# Nanobody mutants against an outer membrane lipoprotein BamD-like domain-containing protein

The target is an outer membrane lipoprotein BamD-like domain-containing protein from unclassified Elusimicrobiota.

Target sequence: MRNFFLALALFIGAMVWLRDWAATGKMDNFIAAREDPDATPAVLDLLARMHDTFGEDELAVHYAKWLIRDYPGWKGEDRTRYRLGLKYEGMGRRDLAKEQFDVLKDSFTHTNYGKLGRIKSDSYRY

Starting nanobody, numbered sequentially along the chain: EVQLVESGGGLVQAGGSLRLSCAASGFTLSDYYNYWYRQAPGKEREWVAAIYLNGKTTYADSVKGRFTISRDNSKNTVYLQMNSLKPEDTAVYYCNVKEILPGDDAYHYWGQGTQVTVSS

Computed backbone of the complex, before any changes:
Amino acid sequence: MRNFFLALALFIGAMVWLRDWAATGKMDNFIAAREDPDATPAVLDLLARMHDTFGEDELAVHYAKWLIRDYPGWKGEDRTRYRLGLKYEGMGRRDLAKEQFDVLKDSFTHTNYGKLGRIKSDSYRY
Amino acid sequence: EVQLVESGGGLVQAGGSLRLSCAASGFTLSDYYNYWYRQAPGKEREWVAAIYLNGKTTYADSVKGRFTISRDNSKNTVYLQMNSLKPEDTAVYYCNVKEILPGDDAYHYWGQGTQVTVSS
């Protein structure tokens, strides 16, 4: 029983510590110092999705924007832009949402997320 | 003090080749992410190619297999070799460099652009 309680306490402490790292910018510094164009986009994508899931909108946007700015052409770029557009929509930032959907319409014409972005972009014109 | 100067644009027939150059002064290109973008009239600026700190290169699907980005560190210059050019490649091509920092406000520099026109 004591070993189980000790393990649970360590797990909770690790979770709190990891969330603190993300919130204070230490995670960002760690990622930037270990930059790898094959791996870093996937890590940024995971962080954006995790913060979106936990309702931490500003951090979700932060990691999605970082991914898009530094790793254009990453295989998940179209999905990331679409999710970012939806996030901006939910935050009431229709101007920023439309910007993402317009890029999807113009630059990802043949992907599923590009087609979804086109539908969204067209809805903003009316 | 800090400058990016593109050159090598021009008029070329479809199927032809051009080599764009982007010479940097005031900083060292190999310390930054290096990109090529292009913008056709009436369209949003579009990413074309990137070369990263470790030398890895990436390309937009529309140019993959036809364009090659490279860097000559001794000349502090980035190149875009464009082969098998098509009329849809017609655009102003921009060199862009960006500091590797987290967040939105990393240093970035744009060149003036060089026109590439591909006639059919």

Every structure and effect described here is computed, and none rests on a binding measurement.

## CDR3 and CDR1 near target Arg69 and Asp70

The first mutant carries Lys98Asp in CDR3. In the starting nanobody, which serves as the initial reference, Lys98 forms a salt bridge with target Asp70 and lies near the like-charged target Arg69. Predicted affinity decreases, and the mutation is dropped. The mutant cannot be placed reliably on the target, so repulsion between the new carboxylate and Asp70 is only a possible explanation.

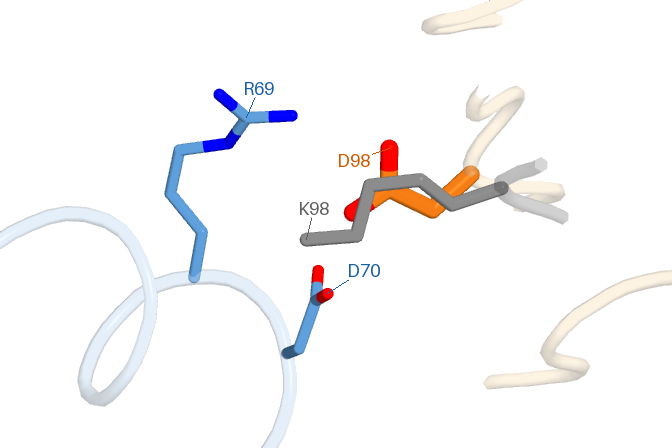
Lys98Asp is overlaid on the reference pose, with the old side chain in gray, the new one in orange and target Arg69 and Asp70 in blue. These views use one predicted model apiece and draw its polar contacts as dashes; the discussion ignores those that don't recur across predictions.

Tyr35Val replaces a CDR1 tyrosine that hydrogen-bonds to the backbone of target Asp70 and rests against target Pro72. Computed binding goes down, so the tyrosine stays. No dependable binding geometry emerges, but valine has no hydroxyl for that bond and is probably too short to cover the proline.

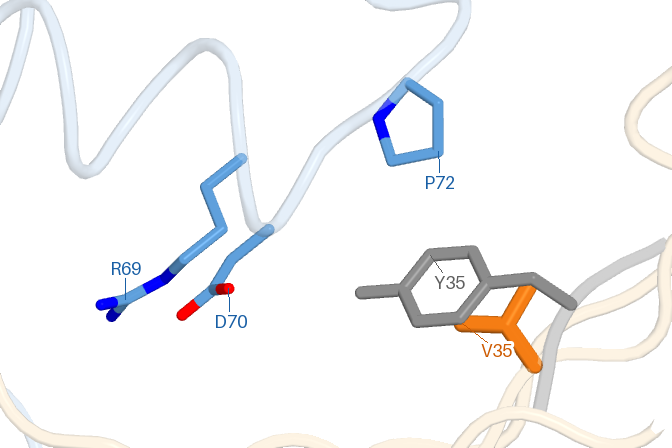
Tyr35Val is shown with target Arg69, Asp70 and Pro72.

Lys98Val/Pro102Tyr alters both the lysine paired with target Asp70 and a CDR3 proline lying against target Asp28 and Trp66. The pair is predicted to impair binding and is set aside. Its placement is uncertain, and the cost could come from the lost charge, the bulkier residue in the loop, or both.

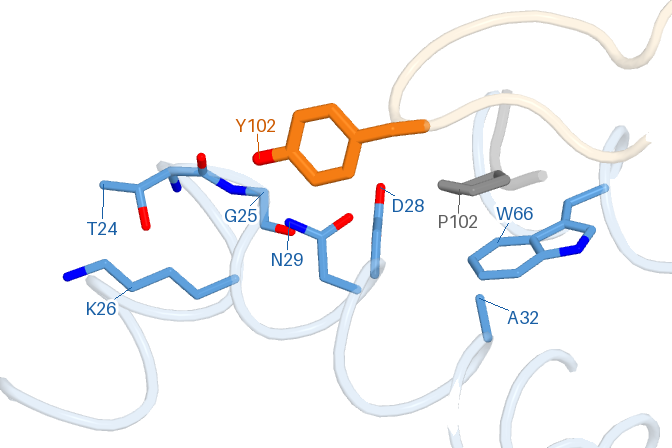
Pro102Tyr is superimposed on the reference pose near target Asp28, Asn29, Ala32 and Trp66.

Glu99Gly removes a CDR3 side chain that has no consistent contact with the target. Predicted affinity increases greatly, and this mutant becomes the reference. The backbone of Gly99 now hydrogen-bonds to target Arg69. Elsewhere in the binder, Tyr35 settles against target Asp70, Lys56 gains a salt bridge with target Asp36, and Pro102 trades target Asp28 for His62. Binder Lys98 loses its salt bridge, and Gly103 its backbone bond to Arg69. A small, uncharged residue at position 99 plausibly lets the loop adopt a better overall fit.

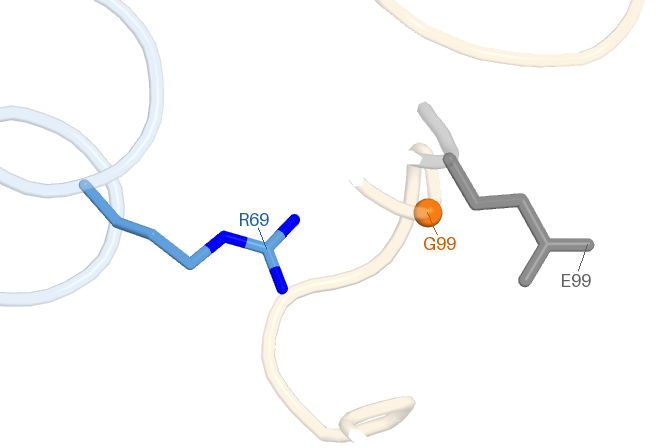
Glu99Gly appears beside target Arg69.

On this background, Lys98Leu puts a hydrophobic side chain in place of a lysine that now hydrogen-bonds to the backbone of target Arg69. The change is predicted to be severely damaging and is not kept. Although the model offers no trustworthy contacts, the result suggests that lysine matters even without its salt bridge, perhaps because a flexible chain with a polar tip suits this charged patch.

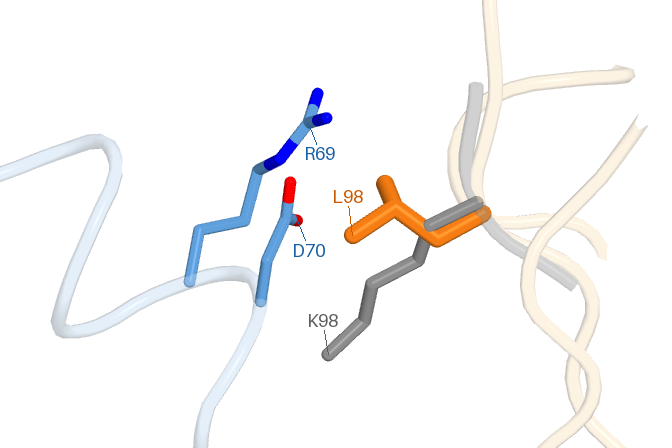
Lys98Leu is laid onto the reference pose beside target Arg69 and Asp70.

Pro102Ala replaces the proline that touches target His62 and Trp66 and makes a backbone hydrogen bond to target Arg69. The mutant underperforms in silico, leaving the reference unchanged. Ala102 retains only the Trp66 contact. The proline ring probably supplies both a surface for the aromatic residues and a restraint on the shape of the loop.

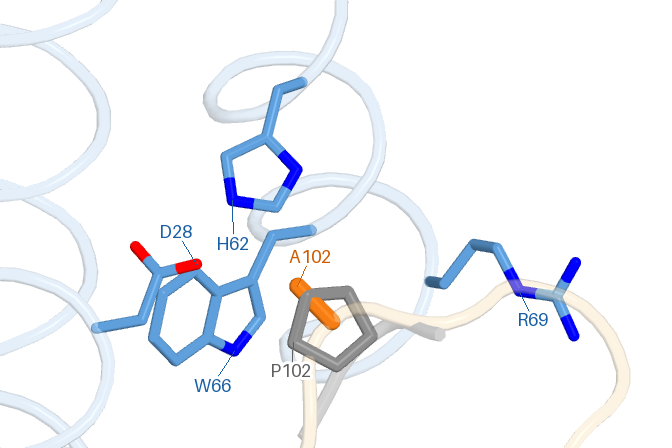
Pro102Ala is shown among target Asp28, His62, Trp66 and Arg69.

Gly99Asn/His108Glu changes two CDR3 residues: the glycine whose backbone bonds to target Arg69, and a histidine with no lasting target contact. Computed binding goes up, and both mutations enter the reference. Asn99 keeps the backbone bond and adds a side-chain hydrogen bond to Arg69, while Glu108 finds no stable partner. Binder Thr58 comes into contact with target Pro37, and Pro102 leaves target His62. The neutral amide's bond to arginine is a plausible source of the gain, but the two mutations cannot be credited separately.

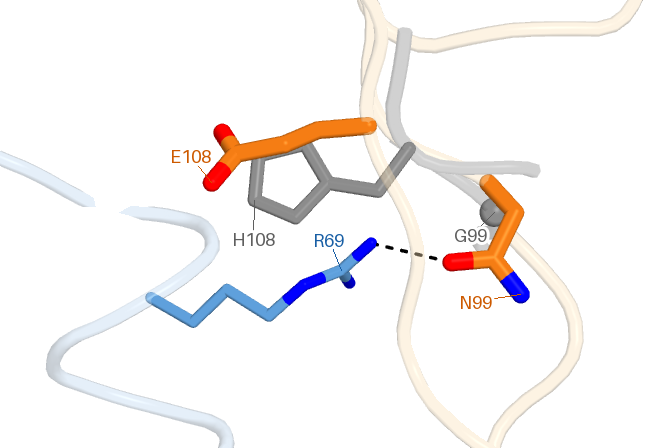
Gly99Asn and His108Glu are drawn with target Arg69.

Asn99Asp/Pro102Gly turns that amide into a carboxylate and removes the proline ring, which in this reference lies against target Asp28. Predicted affinity decreases, and neither mutation is retained. Despite its complementary charge, Asp99 holds target Arg69 only through the backbone, and Gly102 merely grazes the target. Binder Asp104 gains a salt bridge with target Lys65, apparently too little to compensate. Either the lost side-chain bond or a looser loop could be responsible.

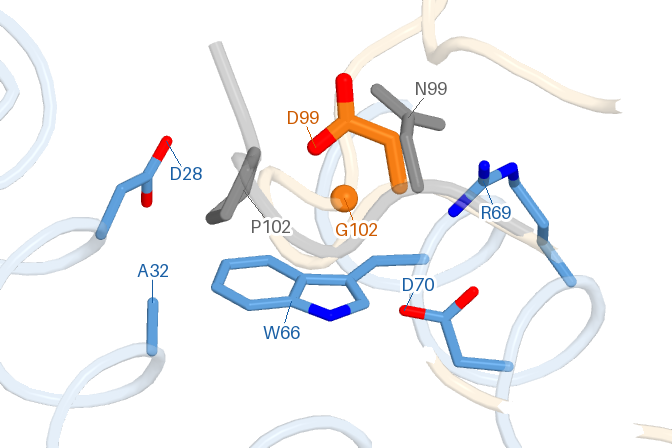
Asn99Asp and Pro102Gly are shown with target Asp28, Ala32, Trp66, Arg69 and Asp70.

## The target loops around Pro37 and Pro72

Tyr35His places a smaller aromatic ring where tyrosine contacts target Asp70 and Pro72 and bonds to the Asp70 backbone. The mutation is predicted to be damaging, so the reference stands. His35 still meets Pro72 but loses both interactions with Asp70. An aromatic ring alone seems insufficient, probably because histidine cannot reach as far as the tyrosine hydroxyl.

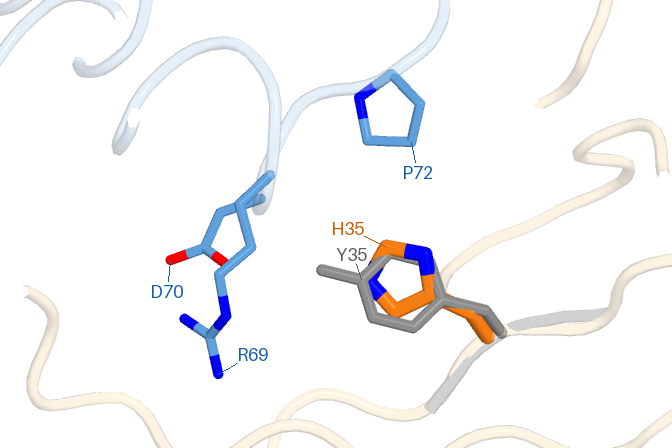
Tyr35His appears alongside target Arg69, Asp70 and Pro72.

Asn54Asp/Lys98Arg combines changes in CDR2 and CDR3. Asn54 only skims target Glu35, Asp36 and Pro37, while Lys98 lies along target Arg69 and bonds to its backbone. Computed binding goes down sharply, and the pair is discarded. Arg98 reproduces the lysine's contacts and Asp54 remains peripheral. However, binder Asn99 loses its side-chain bond to Arg69, Thr58 leaves Pro37, and framework Glu44 approaches the like-charged target Asp102. An added acid near an acidic loop, or a bulkier cation beside Arg69, might shift the binder, but their effects are not separated.

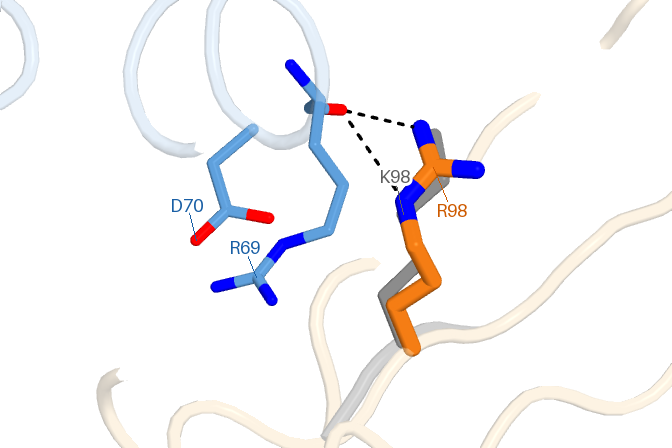
Lys98Arg is shown next to target Arg69 and Asp70.

Tyr35Met/Asn99Trp introduces hydrophobic residues at two hydrogen-bonding positions, the tyrosine bonded to target Asp70 and the asparagine bonded to target Arg69. This mutant underperforms by a wide margin in silico and is not carried forward. Met35 still contacts target Asp70 and Pro72, and Trp99 keeps the backbone bond, but both side-chain hydrogen bonds disappear. Binder Lys56 also loses its salt bridge with target Asp36, Thr58 parts from target Pro37, and Glu44 again nears target Asp102. Packing apparently cannot replace the polar interactions, though each mutation's share is unknown.

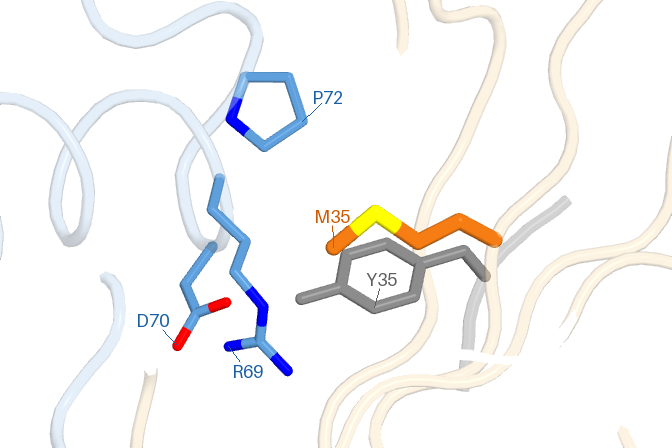
Tyr35Met is drawn with target Arg69, Asp70 and Pro72.

Thr58Phe enlarges a CDR2 residue that sits against target Pro37. It is predicted to impair binding severely, and threonine is kept. The mutant has no well-defined position on the target, so contacts cannot explain the result. Aromatic rings often stack well on proline, but there may be too little room for one here.

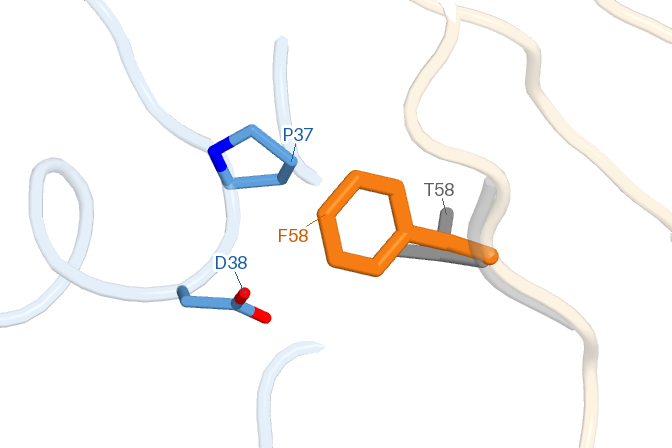
Thr58Phe is overlaid on the reference pose near target Pro37 and Asp38.

## The surface from target Glu35 to Arg69 and Asp70

Tyr33Lys replaces a CDR1 ring that rests against target Glu35 and Asp70. The mutation is predicted to be advantageous and joins the reference. Lys33 preserves both contacts and forms a salt bridge with each carboxylate, which probably accounts for the gain, since tyrosine offers these acids no countercharge. CDR3 also engages further: Ile100 meets target Ala32, the Leu101 backbone bonds to target Arg69, and Pro102 regains target His62. Binder Thr58 loses its contact with target Pro37.

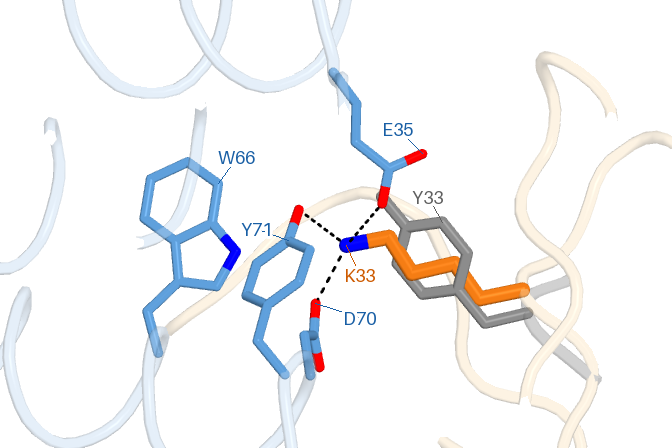
Tyr33Lys is shown among target Glu35, Trp66, Asp70 and Tyr71.

Asn54Arg puts a long, basic side chain where asparagine brushes target Glu35, Asp36 and Pro37. The change is predicted to be tolerated, with essentially no net effect, and the reference keeps Asn54. Arg54 hydrogen-bonds to the backbone of target Ala33 and Glu35, but binder Lys33 loses its salt bridge with Glu35 and Lys56 no longer packs against Asp36. These gains and losses appear to cancel.

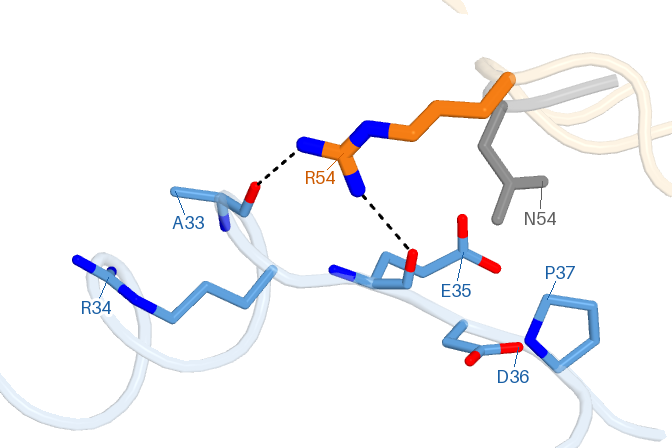
Asn54Arg appears beside the target segment from Ala33 to Pro37.

Lys98Asp recurs on the current reference, in which the lysine simply lies against target Arg69. Predicted affinity decreases here too, and lysine stays. Asp98 and binder Glu108 both form salt bridges with Arg69, yet Asp98 also sits close to the negative charge of target Asp70. Binder Asn99 and Leu101 lose their backbone bonds to Arg69, and Ile100 leaves target Ala32. Repulsion and the loss of these loop contacts likely outweigh the new ion pairs.

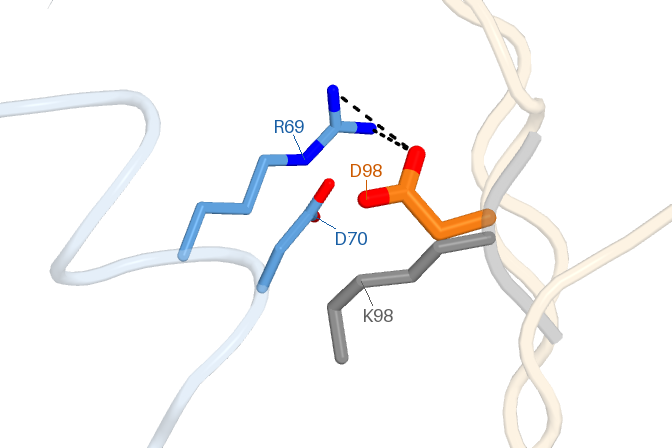
Lys98Asp is shown with target Arg69 and Asp70.

Tyr52Leu changes a CDR2 tyrosine that spans target Glu35, Pro37 and Tyr71 and hydrogen-bonds to the backbone of target Asp70. Computed binding goes down, and the mutation is left out. Leu52 keeps Glu35 and Pro37 but reaches neither Tyr71 nor Asp70. Binder Lys56 loses its packing against target Asp36 and Asp38, along with the Asp38 salt bridge, although Asn54 gains a bond to the Glu35 backbone and Thr58 returns to Pro37. Tyrosine's length and hydroxyl seem necessary to engage both target segments.

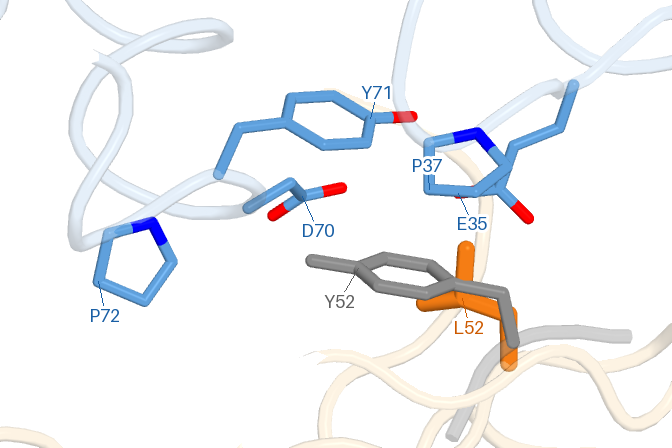
Tyr52Leu is drawn among target Glu35, Pro37, Asp70, Tyr71 and Pro72.

Tyr35Lys brings a positive charge to the position where tyrosine contacts target Asp70 and Pro72 and bonds to the Asp70 backbone. The mutant underperforms in silico and is not adopted. Lys35 keeps both packing contacts but makes neither the hydrogen bond nor a salt bridge. Binder Lys98 turns from target Arg69 to pair with Asp70, and Asn99 and Leu101 lose their backbone bonds to Arg69. As with the other replacements at position 35, the missing hydroxyl is a likely cause.

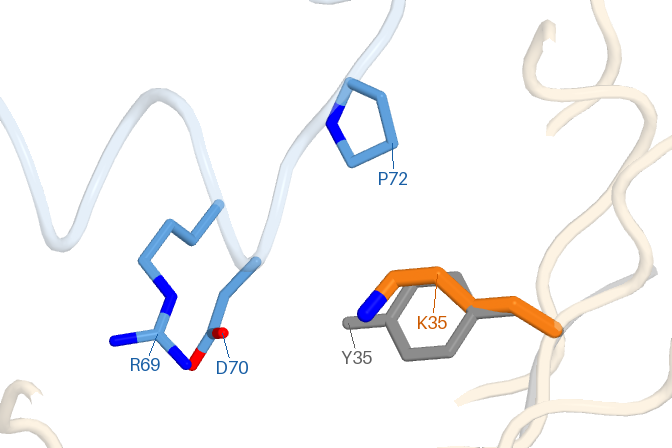
Tyr35Lys is shown near target Arg69, Asp70 and Pro72.

Lys98Val, this time alone, shortens the side chain lying along target Arg69. It is predicted to impair binding, so the reference is retained. Val98 makes only glancing contact with target Arg69 and Asp70, and the neighboring binder Asn99 loses its backbone bond to Arg69. The long lysine chain may help hold the arginine and the loop together.

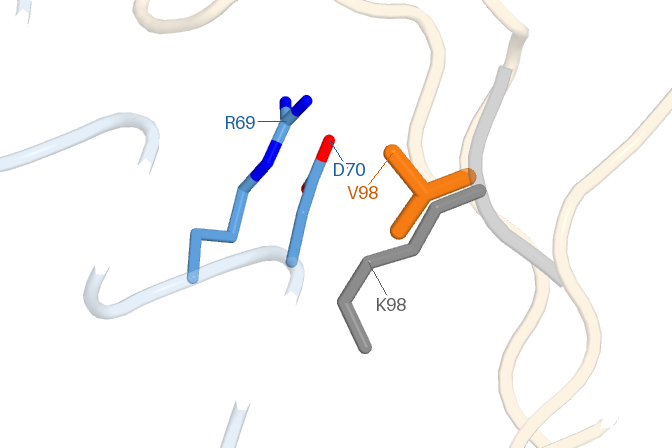
Lys98Val appears next to target Arg69 and Asp70.

## The interface as a whole

The best design of the series is Tyr33Lys/Glu99Asn/His108Glu relative to the starting nanobody. It far outperforms that nanobody in silico, and its interface is modelled with confidence.

Final sequence: EVQLVESGGGLVQAGGSLRLSCAASGFTLSDYKNYWYRQAPGKEREWVAAIYLNGKTTYADSVKGRFTISRDNSKNTVYLQMNSLKPEDTAVYYCNVKNILPGDDAYEYWGQGTQVTVSS

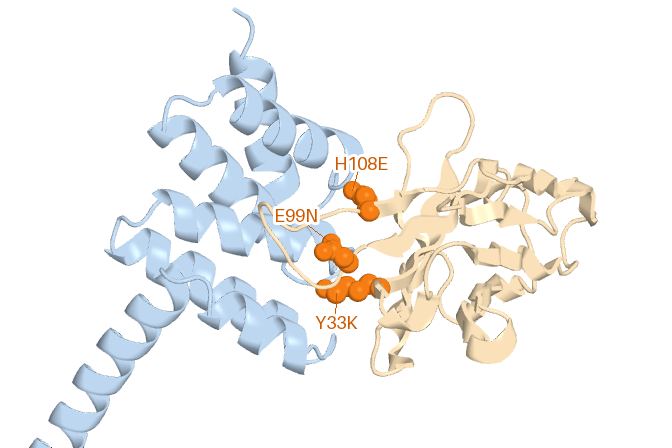
The final complex is shown with the target in pale blue, the binder in pale orange and the side chains of Lys33, Asn99 and Glu108 as orange spheres.

The predictions favor a binder that meets the target's acids with well-placed lysines: Lys33 for target Glu35 and Asp70, and Lys56 for target Asp36 and Asp38. At binder positions 35 and 52 they favor tyrosines, which bond to the Asp70 backbone while covering target Pro72, Pro37 and Tyr71. Framework Trp47 adds contact with target Pro72 and Gly73, though no mutant tests it.

In CDR3, the favored arrangement surrounds target Arg69 with backbone hydrogen bonds from Asn99, Leu101 and Tyr107. It goes with a small, neutral residue at position 99, lysine at 98, and proline at 102 against target Asp28, His62 and Trp66.

The predictions disfavor acidic or branched hydrophobic residues at binder position 98, glutamate at 99, phenylalanine at 58, and loss of Tyr35, Tyr52 or Pro102. They also argue against adding a salt bridge at the expense of the backbone hydrogen bonds between CDR3 and target Arg69.